# Design review: a minibinder against cytochrome c oxidase assembly factor 8-like

The target is cytochrome c oxidase assembly factor 8-like from *Dysidea avara*, possibly just one domain of it.

Target sequence: MSFIARPLRGLNVKANGCVRYYRFLVGPPDPTSNIRPIKSEQPGSNELEERLVELRKQMYEMNHEFWKEQNTKYEKEKHEFIAQELKRKGQDGKTEARLNADELSPFYQSFLSKYFSIQFEYFKKWHRLNITYIVLSIRTSISNVFKYKRK

Starting binder: HSVADEIEYRIVLMLMNSILMMLMKKYMNSPKVAEKLLKINQILQRVDHEFESGEVDEEDDEEFFDLLDDDDLDDELADALRPLRRRSKRIVRS

This is the structural model for those sequences.
Amino acid sequence: MSFIARPLRGLNVKANGCVRYYRFLVGPPDPTSNIRPIKSEQPGSNELEERLVELRKQMYEMNHEFWKEQNTKYEKEKHEFIAQELKRKGQDGKTEARLNADELSPFYQSFLSKYFSIQFEYFKKWHRLNITYIVLSIRTSISNVFKYKRK
Amino acid sequence: HSVADEIEYRIVLMLMNSILMMLMKKYMNSPKVAEKLLKINQILQRVDHEFESGEVDEEDDEEFFDLLDDDDLDDELADALRPLRRRSKRIVRS
């Protein structure tokens, strides 16, 4: 059992490959991005909960689109690098031709350098949204407690 | 999922991503380290998006922790990561 996936243990996968994620129903992983798309959503029961649902949806969709694009670029550019290097070595068309780790190292370094700033700016935005979500989540929990006690 | 459990999860994930960004900035000109950092990033993003389903297997966890212990990383940052690794193992076993 992965520690990263532990909070999600116990979710049932429906017959159509969809699962529950918070107030969302998400579909099977996209073959390209390996990210589950949102299929439907449940509304919140009050104004603060509706803000949580909307913020959670915004964060999820933003994350889905960003990493779908990055993963697509990674796979495309890696494949192009390998093909170009095999052609340079005169080994294009061989069924067993591959690049070893040392031969791939320039690709990994180049990809990291090329996309670092884009990923860093994305992570800054992602962190700000996570902090906003955490604050809103605490406010919603406090508000719900006060409504219960006054009854 | 309690509200406290979700907040803890998000804080841990934010911390891991922050450490990863610091390492990527420090080692972006080191091809051997760049490969490892990209693999760590891919594992983190795959697991983050699939955490509702629990789709990550134990091999991914082992690969993730092995990458954190790699001798190619800055010893100072690797030492900073070590308590998080021990804390994460404690959470998994509970």

All structures and binding outcomes here are computed predictions, not measurements.

## 1. Q42A

Gln42, in the binder's second helix, only grazed target Tyr74. Predicted binding for the Q42A mutant was stronger than for the starting design, making it the running best. The binder repositioned, with Ala42 against target Met1 and Phe3 and binder Arg46 against target Arg6. A small nonpolar side chain probably made room for the target's hydrophobic N-terminus.

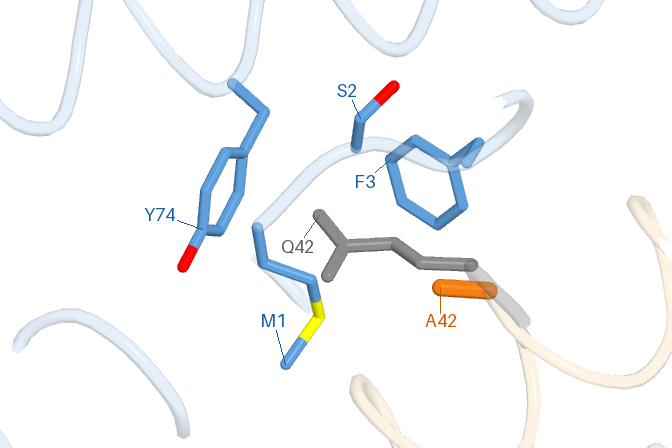
Q42A with target Met1, Ser2, Phe3 and Tyr74; close-ups show old side chains in gray, new ones in orange and target residues in blue. Throughout, dashed lines are the polar contacts of just the one model drawn; some don't hold up in repeat predictions, and the text doesn't count them.

## 2. P31K and D75K

Binder Pro31, in the loop between the first two helices, rested on target Ser105 and Gln109, while Asp75, in a later loop, had no lasting contact. Modeled against the target, this mutant gained affinity and became the running best, carrying both swaps forward with Q42A. Lys31 kept proline's partners and added target Pro106, while Lys75 stayed clear. Lysine's longer reach may have helped, but so might the charge reversal at 75.

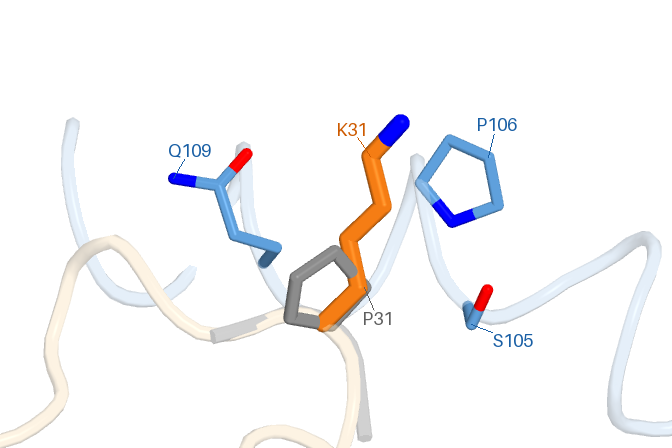
P31K with target Ser105, Pro106 and Gln109.

## 3. H49Y and E50M

In the binder's second helix, His49 lay against target Leu8 and Tyr60, and Glu50 brushed Leu8. When these swaps were modeled, the complex was greatly destabilized, and both were dropped. The binder moved, bringing Tyr49 to target Val26, Arg36 and Ile38 and leaving Met50 without a partner. Binder Glu6 lost its salt bridge to target Arg56. Tyrosine may have been too large for histidine's site, though neither swap was tested alone.

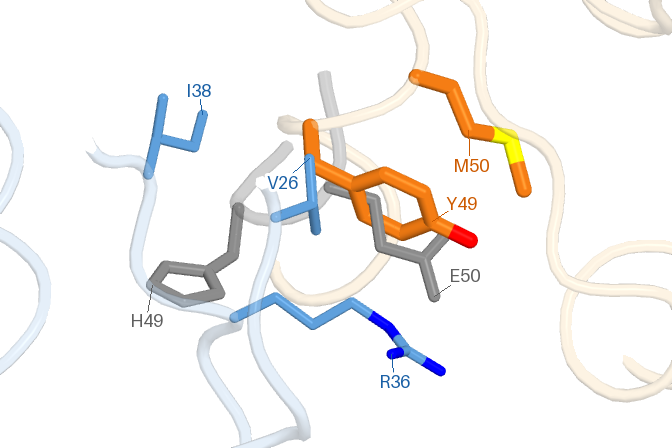
H49Y and E50M with target Val26, Arg36 and Ile38, the old binder overlaid on the new pose.

## 4. S2T and F51G

Binder Ser2, at the N-terminus, had no stable contact, and Phe51, in the second helix, lightly touched target Arg23 and Arg56. Predicted binding fell far below the running best. In a changed pose, Thr2 grazed target Tyr22, Gly51 had no partner, and binder Glu6 again parted from Arg56. Replacing an aromatic ring with flexible glycine may have loosened the helix.

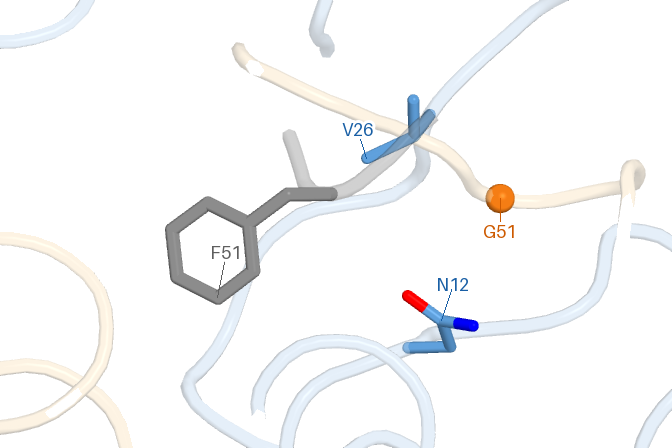
F51G with target Asn12 and Val26, the old binder overlaid on the new pose.

## 5. S2T and Q45R

Here the swap at the binder's free Ser2 accompanied one at Gln45, in the second helix, which lay against target Trp67 and hydrogen-bonded to it. The mutant showed essentially no change in computed affinity and was not kept. Thr2 stayed unengaged, while Arg45 gave up the hydrogen bond but lay against target Trp67 and Phe3. Tolerance of S2T here suggested that F51G drove the previous loss.

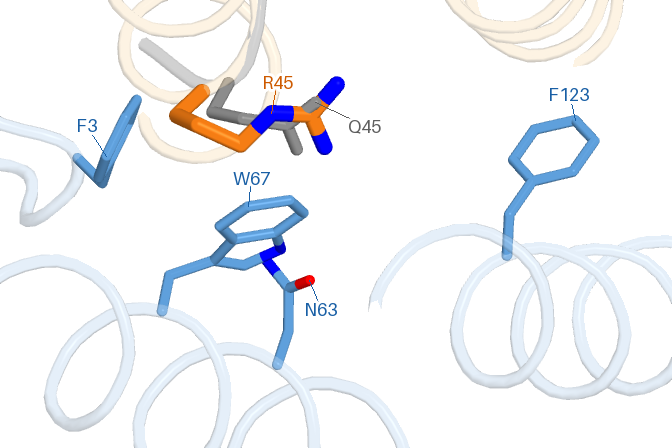
Q45R with target Phe3, Asn63, Trp67 and Phe123.

## 6. L37Y

Leu37, in the binder's second helix, made only glancing contact with target Leu112. Modeling L37Y left the complex much less stable. Tyr37 met target Leu112 and Phe123 and hydrogen-bonded to Gln119. However, the binder shifted, separating its Glu6 from target Arg56 and its Lys31 from Pro106. The bulky ring apparently won local contacts at the expense of the overall fit.

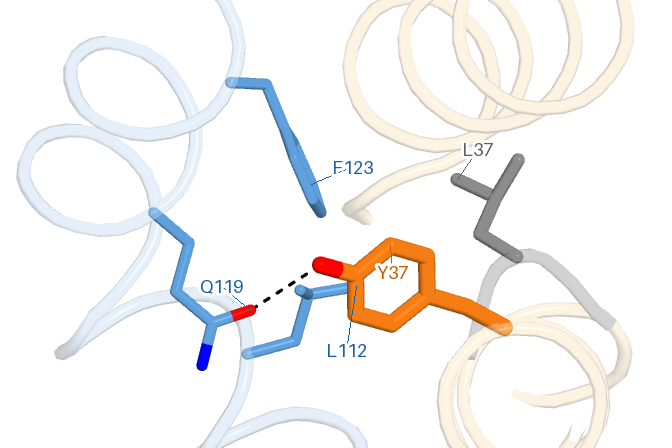
L37Y with target Leu112, Gln119 and Phe123.

## 7. Q45R

This mutant changed only binder Gln45, the hydrogen-bonding partner of target Trp67. Predicted binding was about level with the running best, which stayed in place. Arg45 lay among target Phe3, Trp67 and Phe123. Arginine suits aromatic surroundings, and those contacts may have offset the lost hydrogen bond.

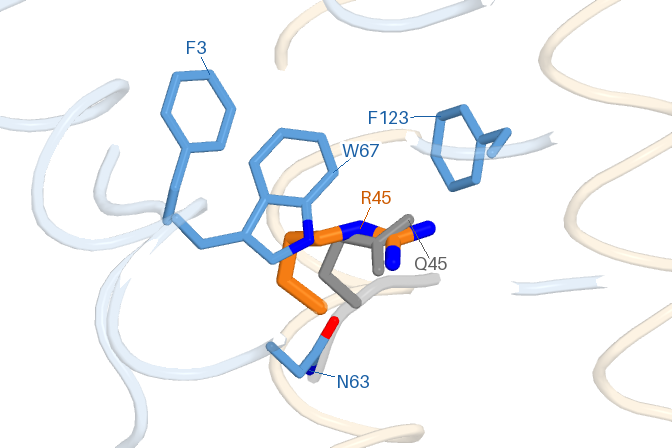
Q45R with target Phe3, Asn63, Trp67 and Phe123.

## 8. Y27F and L38E

Tyr27, ending the binder's first helix, brushed target Leu112, while Leu38, in the second, nestled against target Tyr108, Phe111 and Leu112. The model gave this mutant a large loss in affinity. Phe27 kept the light contact, but Glu38 left the patch for target Tyr74 as the binder moved. The cost of burying a carboxylate among hydrophobic residues is the likelier explanation, although L38E was not isolated.

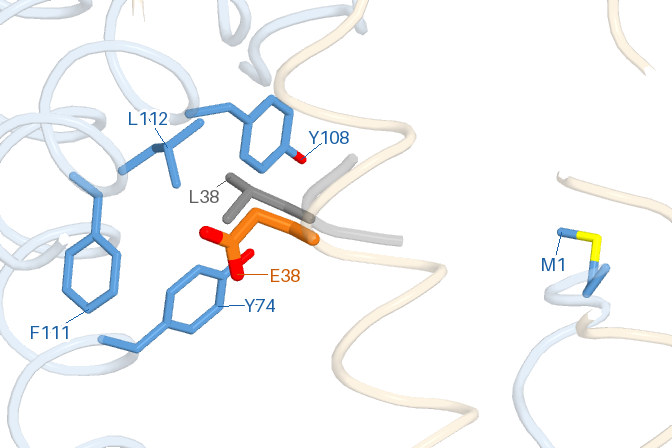
L38E with target Met1, Tyr74, Tyr108, Phe111 and Leu112.

## 9. E35M and N41Q

In the binder's second helix, Glu35 leaned on target Tyr108, and Asn41 on target Phe3 and Trp67. With both swaps modeled, the complex was strongly destabilized. Met35 retained Tyr108, while Gln41 kept Trp67, lost Phe3 and hydrogen-bonded to target Gln119. The binder shifted, and its Gln45 lost the hydrogen bond to Trp67. A longer residue at 41 may have crowded this region, but E35M could also have contributed.

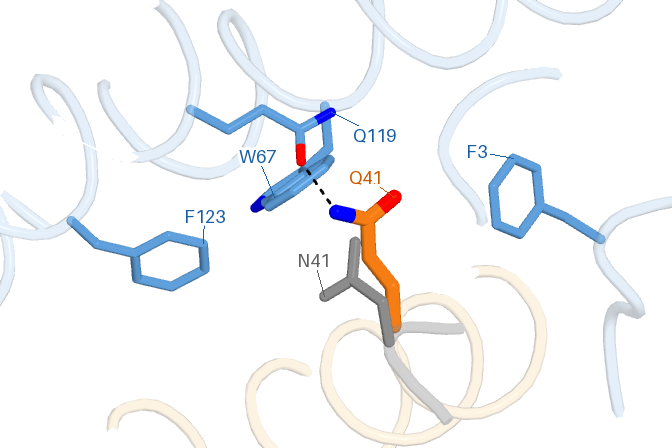
N41Q with target Phe3, Trp67, Gln119 and Phe123.

## 10. I7V and D48W

Ile7, in the binder's first helix, contacted target Ile134 and Ser137, and Asp48, in the second, hydrogen-bonded to target Asn63. Computed binding roughly matched the running best, and neither swap was kept. Val7 held only Ile134, while Trp48 reached target Trp126 and Asn130. Binder Met14 and Asn17 lost Trp126, so the new ring seemingly replaced existing packing instead of adding to it.

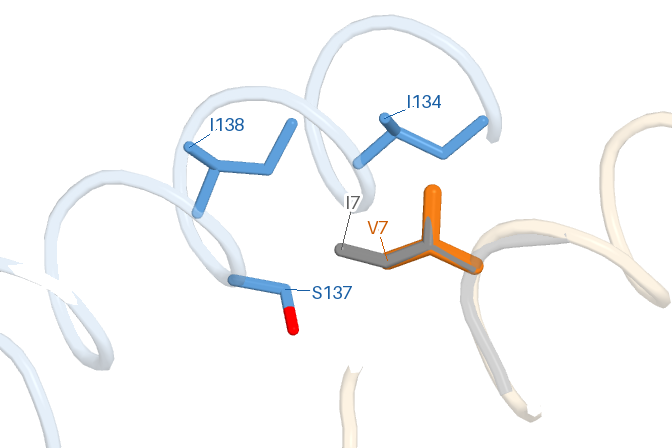
I7V with target Ile134, Ser137 and Ile138.

## 11. S30H and Q45E

Binder Ser30, in the loop after the first helix, skimmed target Gln109, and Gln45 hydrogen-bonded to target Trp67. This mutant suffered a steep drop in predicted affinity. His30 found no partner, while Glu45 touched target Met1 and Trp67 and hydrogen-bonded to Asn71. As the binder moved, its Lys31 left target Ser105 and Pro106. Either a disturbed loop or negative charge beside aromatic rings could have been responsible. The lost Trp67 hydrogen bond alone seems insufficient, since Arg45 managed without it.

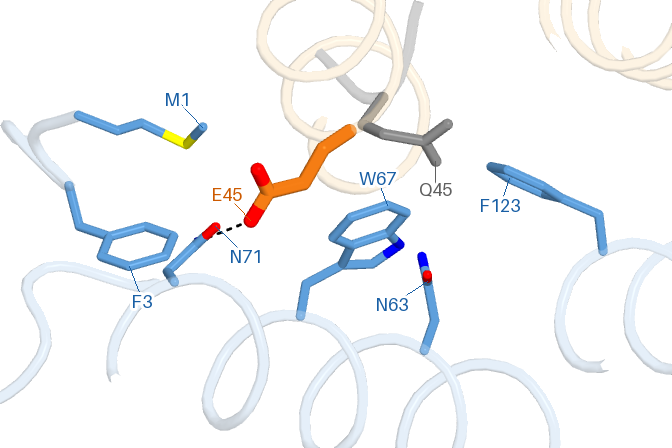
Q45E with target Met1, Phe3, Asn63, Trp67, Asn71 and Phe123.

## 12. M28I

Met28, in the same binder loop, lay on target Phe116 and made a backbone hydrogen bond with Gln109. The modeled complex was essentially unaffected by M28I, and the swap was set aside. Ile28 preserved both interactions and added target Leu112 and Ser113. Either hydrophobic side chain apparently covered this patch adequately.

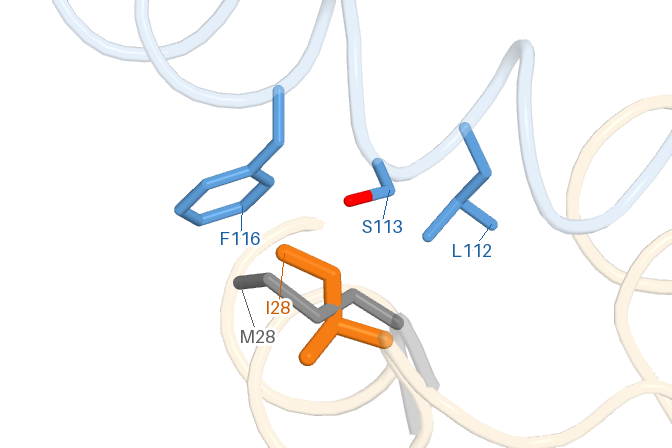
M28I with target Leu112, Ser113 and Phe116.

## 13. F51Y and E52Y

Late in the binder's second helix, Phe51 grazed target Arg23 and Arg56, while Glu52 held Arg56 through a salt bridge and a backbone hydrogen bond. Binding was predicted to be far weaker than for the running best. In the rearranged complex, Tyr51 brushed target Arg6 and Leu8, and Tyr52 met target Phe24 and Ile38. Binder Arg10 lost its packing against target Asn130 and Tyr133. Removing the charge pair plausibly released an anchor, though F51Y may have shared the blame.

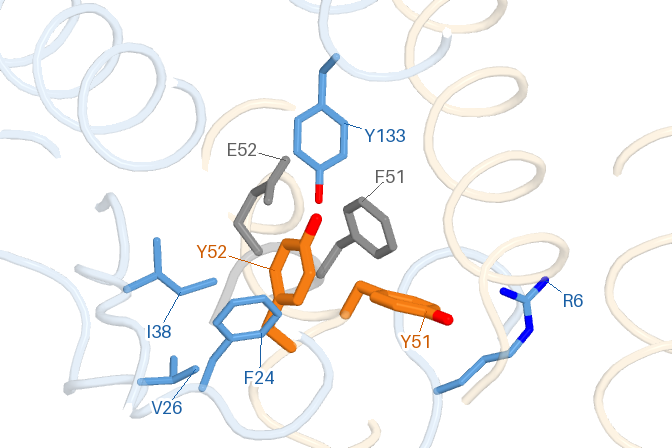
E52Y and F51Y with target Arg6, Phe24, Val26, Ile38 and Tyr133, the old binder overlaid on the new pose.

## 14. K39F and N41W

In the binder's second helix, Lys39 just reached target Met1, and Asn41 sat against target Phe3 and Trp67. Computed affinity for this mutant fell sharply. Phe39 took up Phe3, and Trp41 met target Trp67 and Gln119. The binder was displaced, breaking its Glu6 salt bridge to target Arg56. As with N41Q, crowding at 41 was plausible but confounded by a second swap.

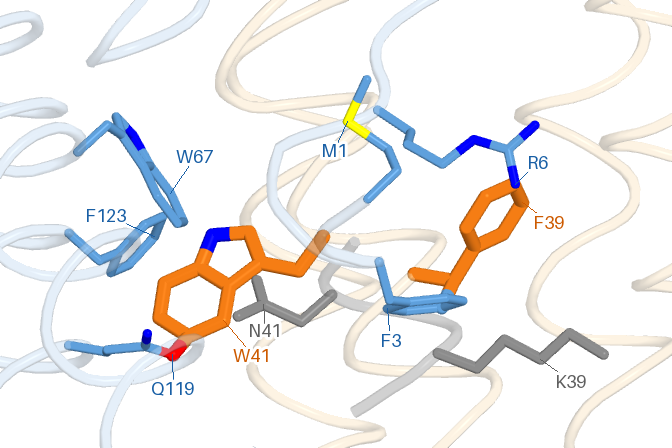
N41W and K39F with target Met1, Phe3, Arg6, Trp67, Gln119 and Phe123.

## 15. I11M

Ile11, in the binder's first helix, lightly touched target Ile134. When I11M was modeled, the complex was destabilized. Met11 made the same marginal contact, and distant binder Lys31 lost target Ser105. These small changes did not clearly explain the decline.

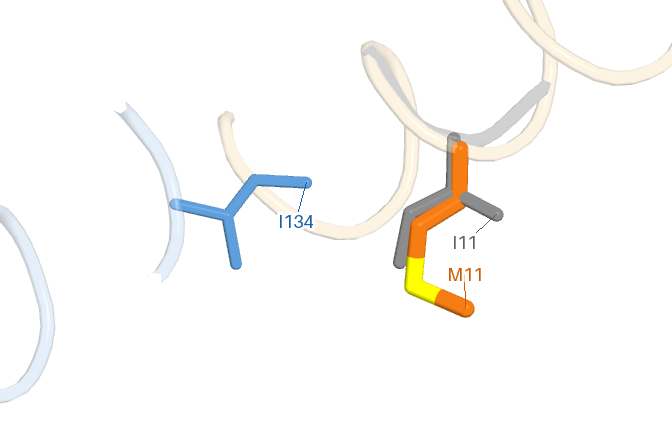
I11M with target Ile134.

## 16. D57E

Asp57, in the loop after the binder's second helix, formed a salt bridge with target Arg9. Predicted binding stayed close to the running best, and the swap was not adopted. Glu57 kept no consistent target contact, suggesting that this loop salt bridge contributed little.

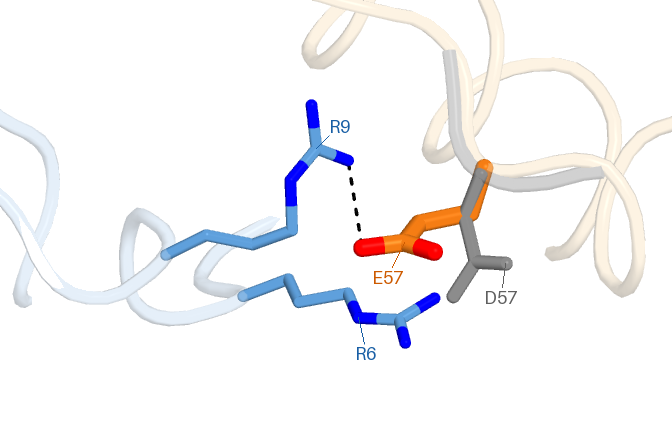
D57E with target Arg6 and Arg9.

## The best design and what the predictions favor

The best design was the second mutant, carrying Q42A, P31K and D75K. It was predicted to bind far better than the start, with a confidently modeled interface.

Final binder: HSVADEIEYRIVLMLMNSILMMLMKKYMNSKKVAEKLLKINAILQRVDHEFESGEVDEEDDEEFFDLLDDDDLDKELADALRPLRRRSKRIVRS

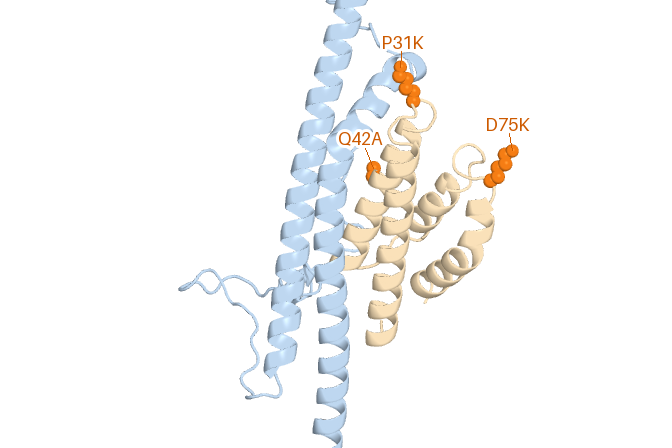
The final complex, with the target in pale blue, the binder in pale orange and side chains that differ from the start as orange spheres.

The predictions favored two binder helices covering the target's hydrophobic surfaces. In the first, Ile7, Met14, Met21 and Met24 provided nonpolar packing along target Ile134, Trp126, Phe123 and Phe116, with Arg10 hydrogen-bonded to target Asn130. Most of these were never swapped, so their importance rests on the modeled structure. In the connecting loop, binder position 28 accepted methionine or isoleucine, and Lys31 reached target Pro106, though its benefit was never separated from D75K.

In the second helix, the clearest preference was for small, nonpolar Ala42 against target Met1 and Phe3. The models also supported hydrophobic Leu38 against target Tyr108, Phe111 and Leu112, compact Asn41 and either glutamine or arginine at 45 beside target Trp67, and acidic Glu6 and Glu52 around target Arg56.

The predictions argued against tyrosine at binder position 37 and methionine at 11. Paired swaps cautioned, less conclusively, against acids at 38 or 45, larger residues at 41 or 49, glycine at 51 and removing the charge at 52. Every large predicted loss came with a repositioned binder, often despite new local contacts, so added bulk deserves caution wherever it could unseat the existing fit.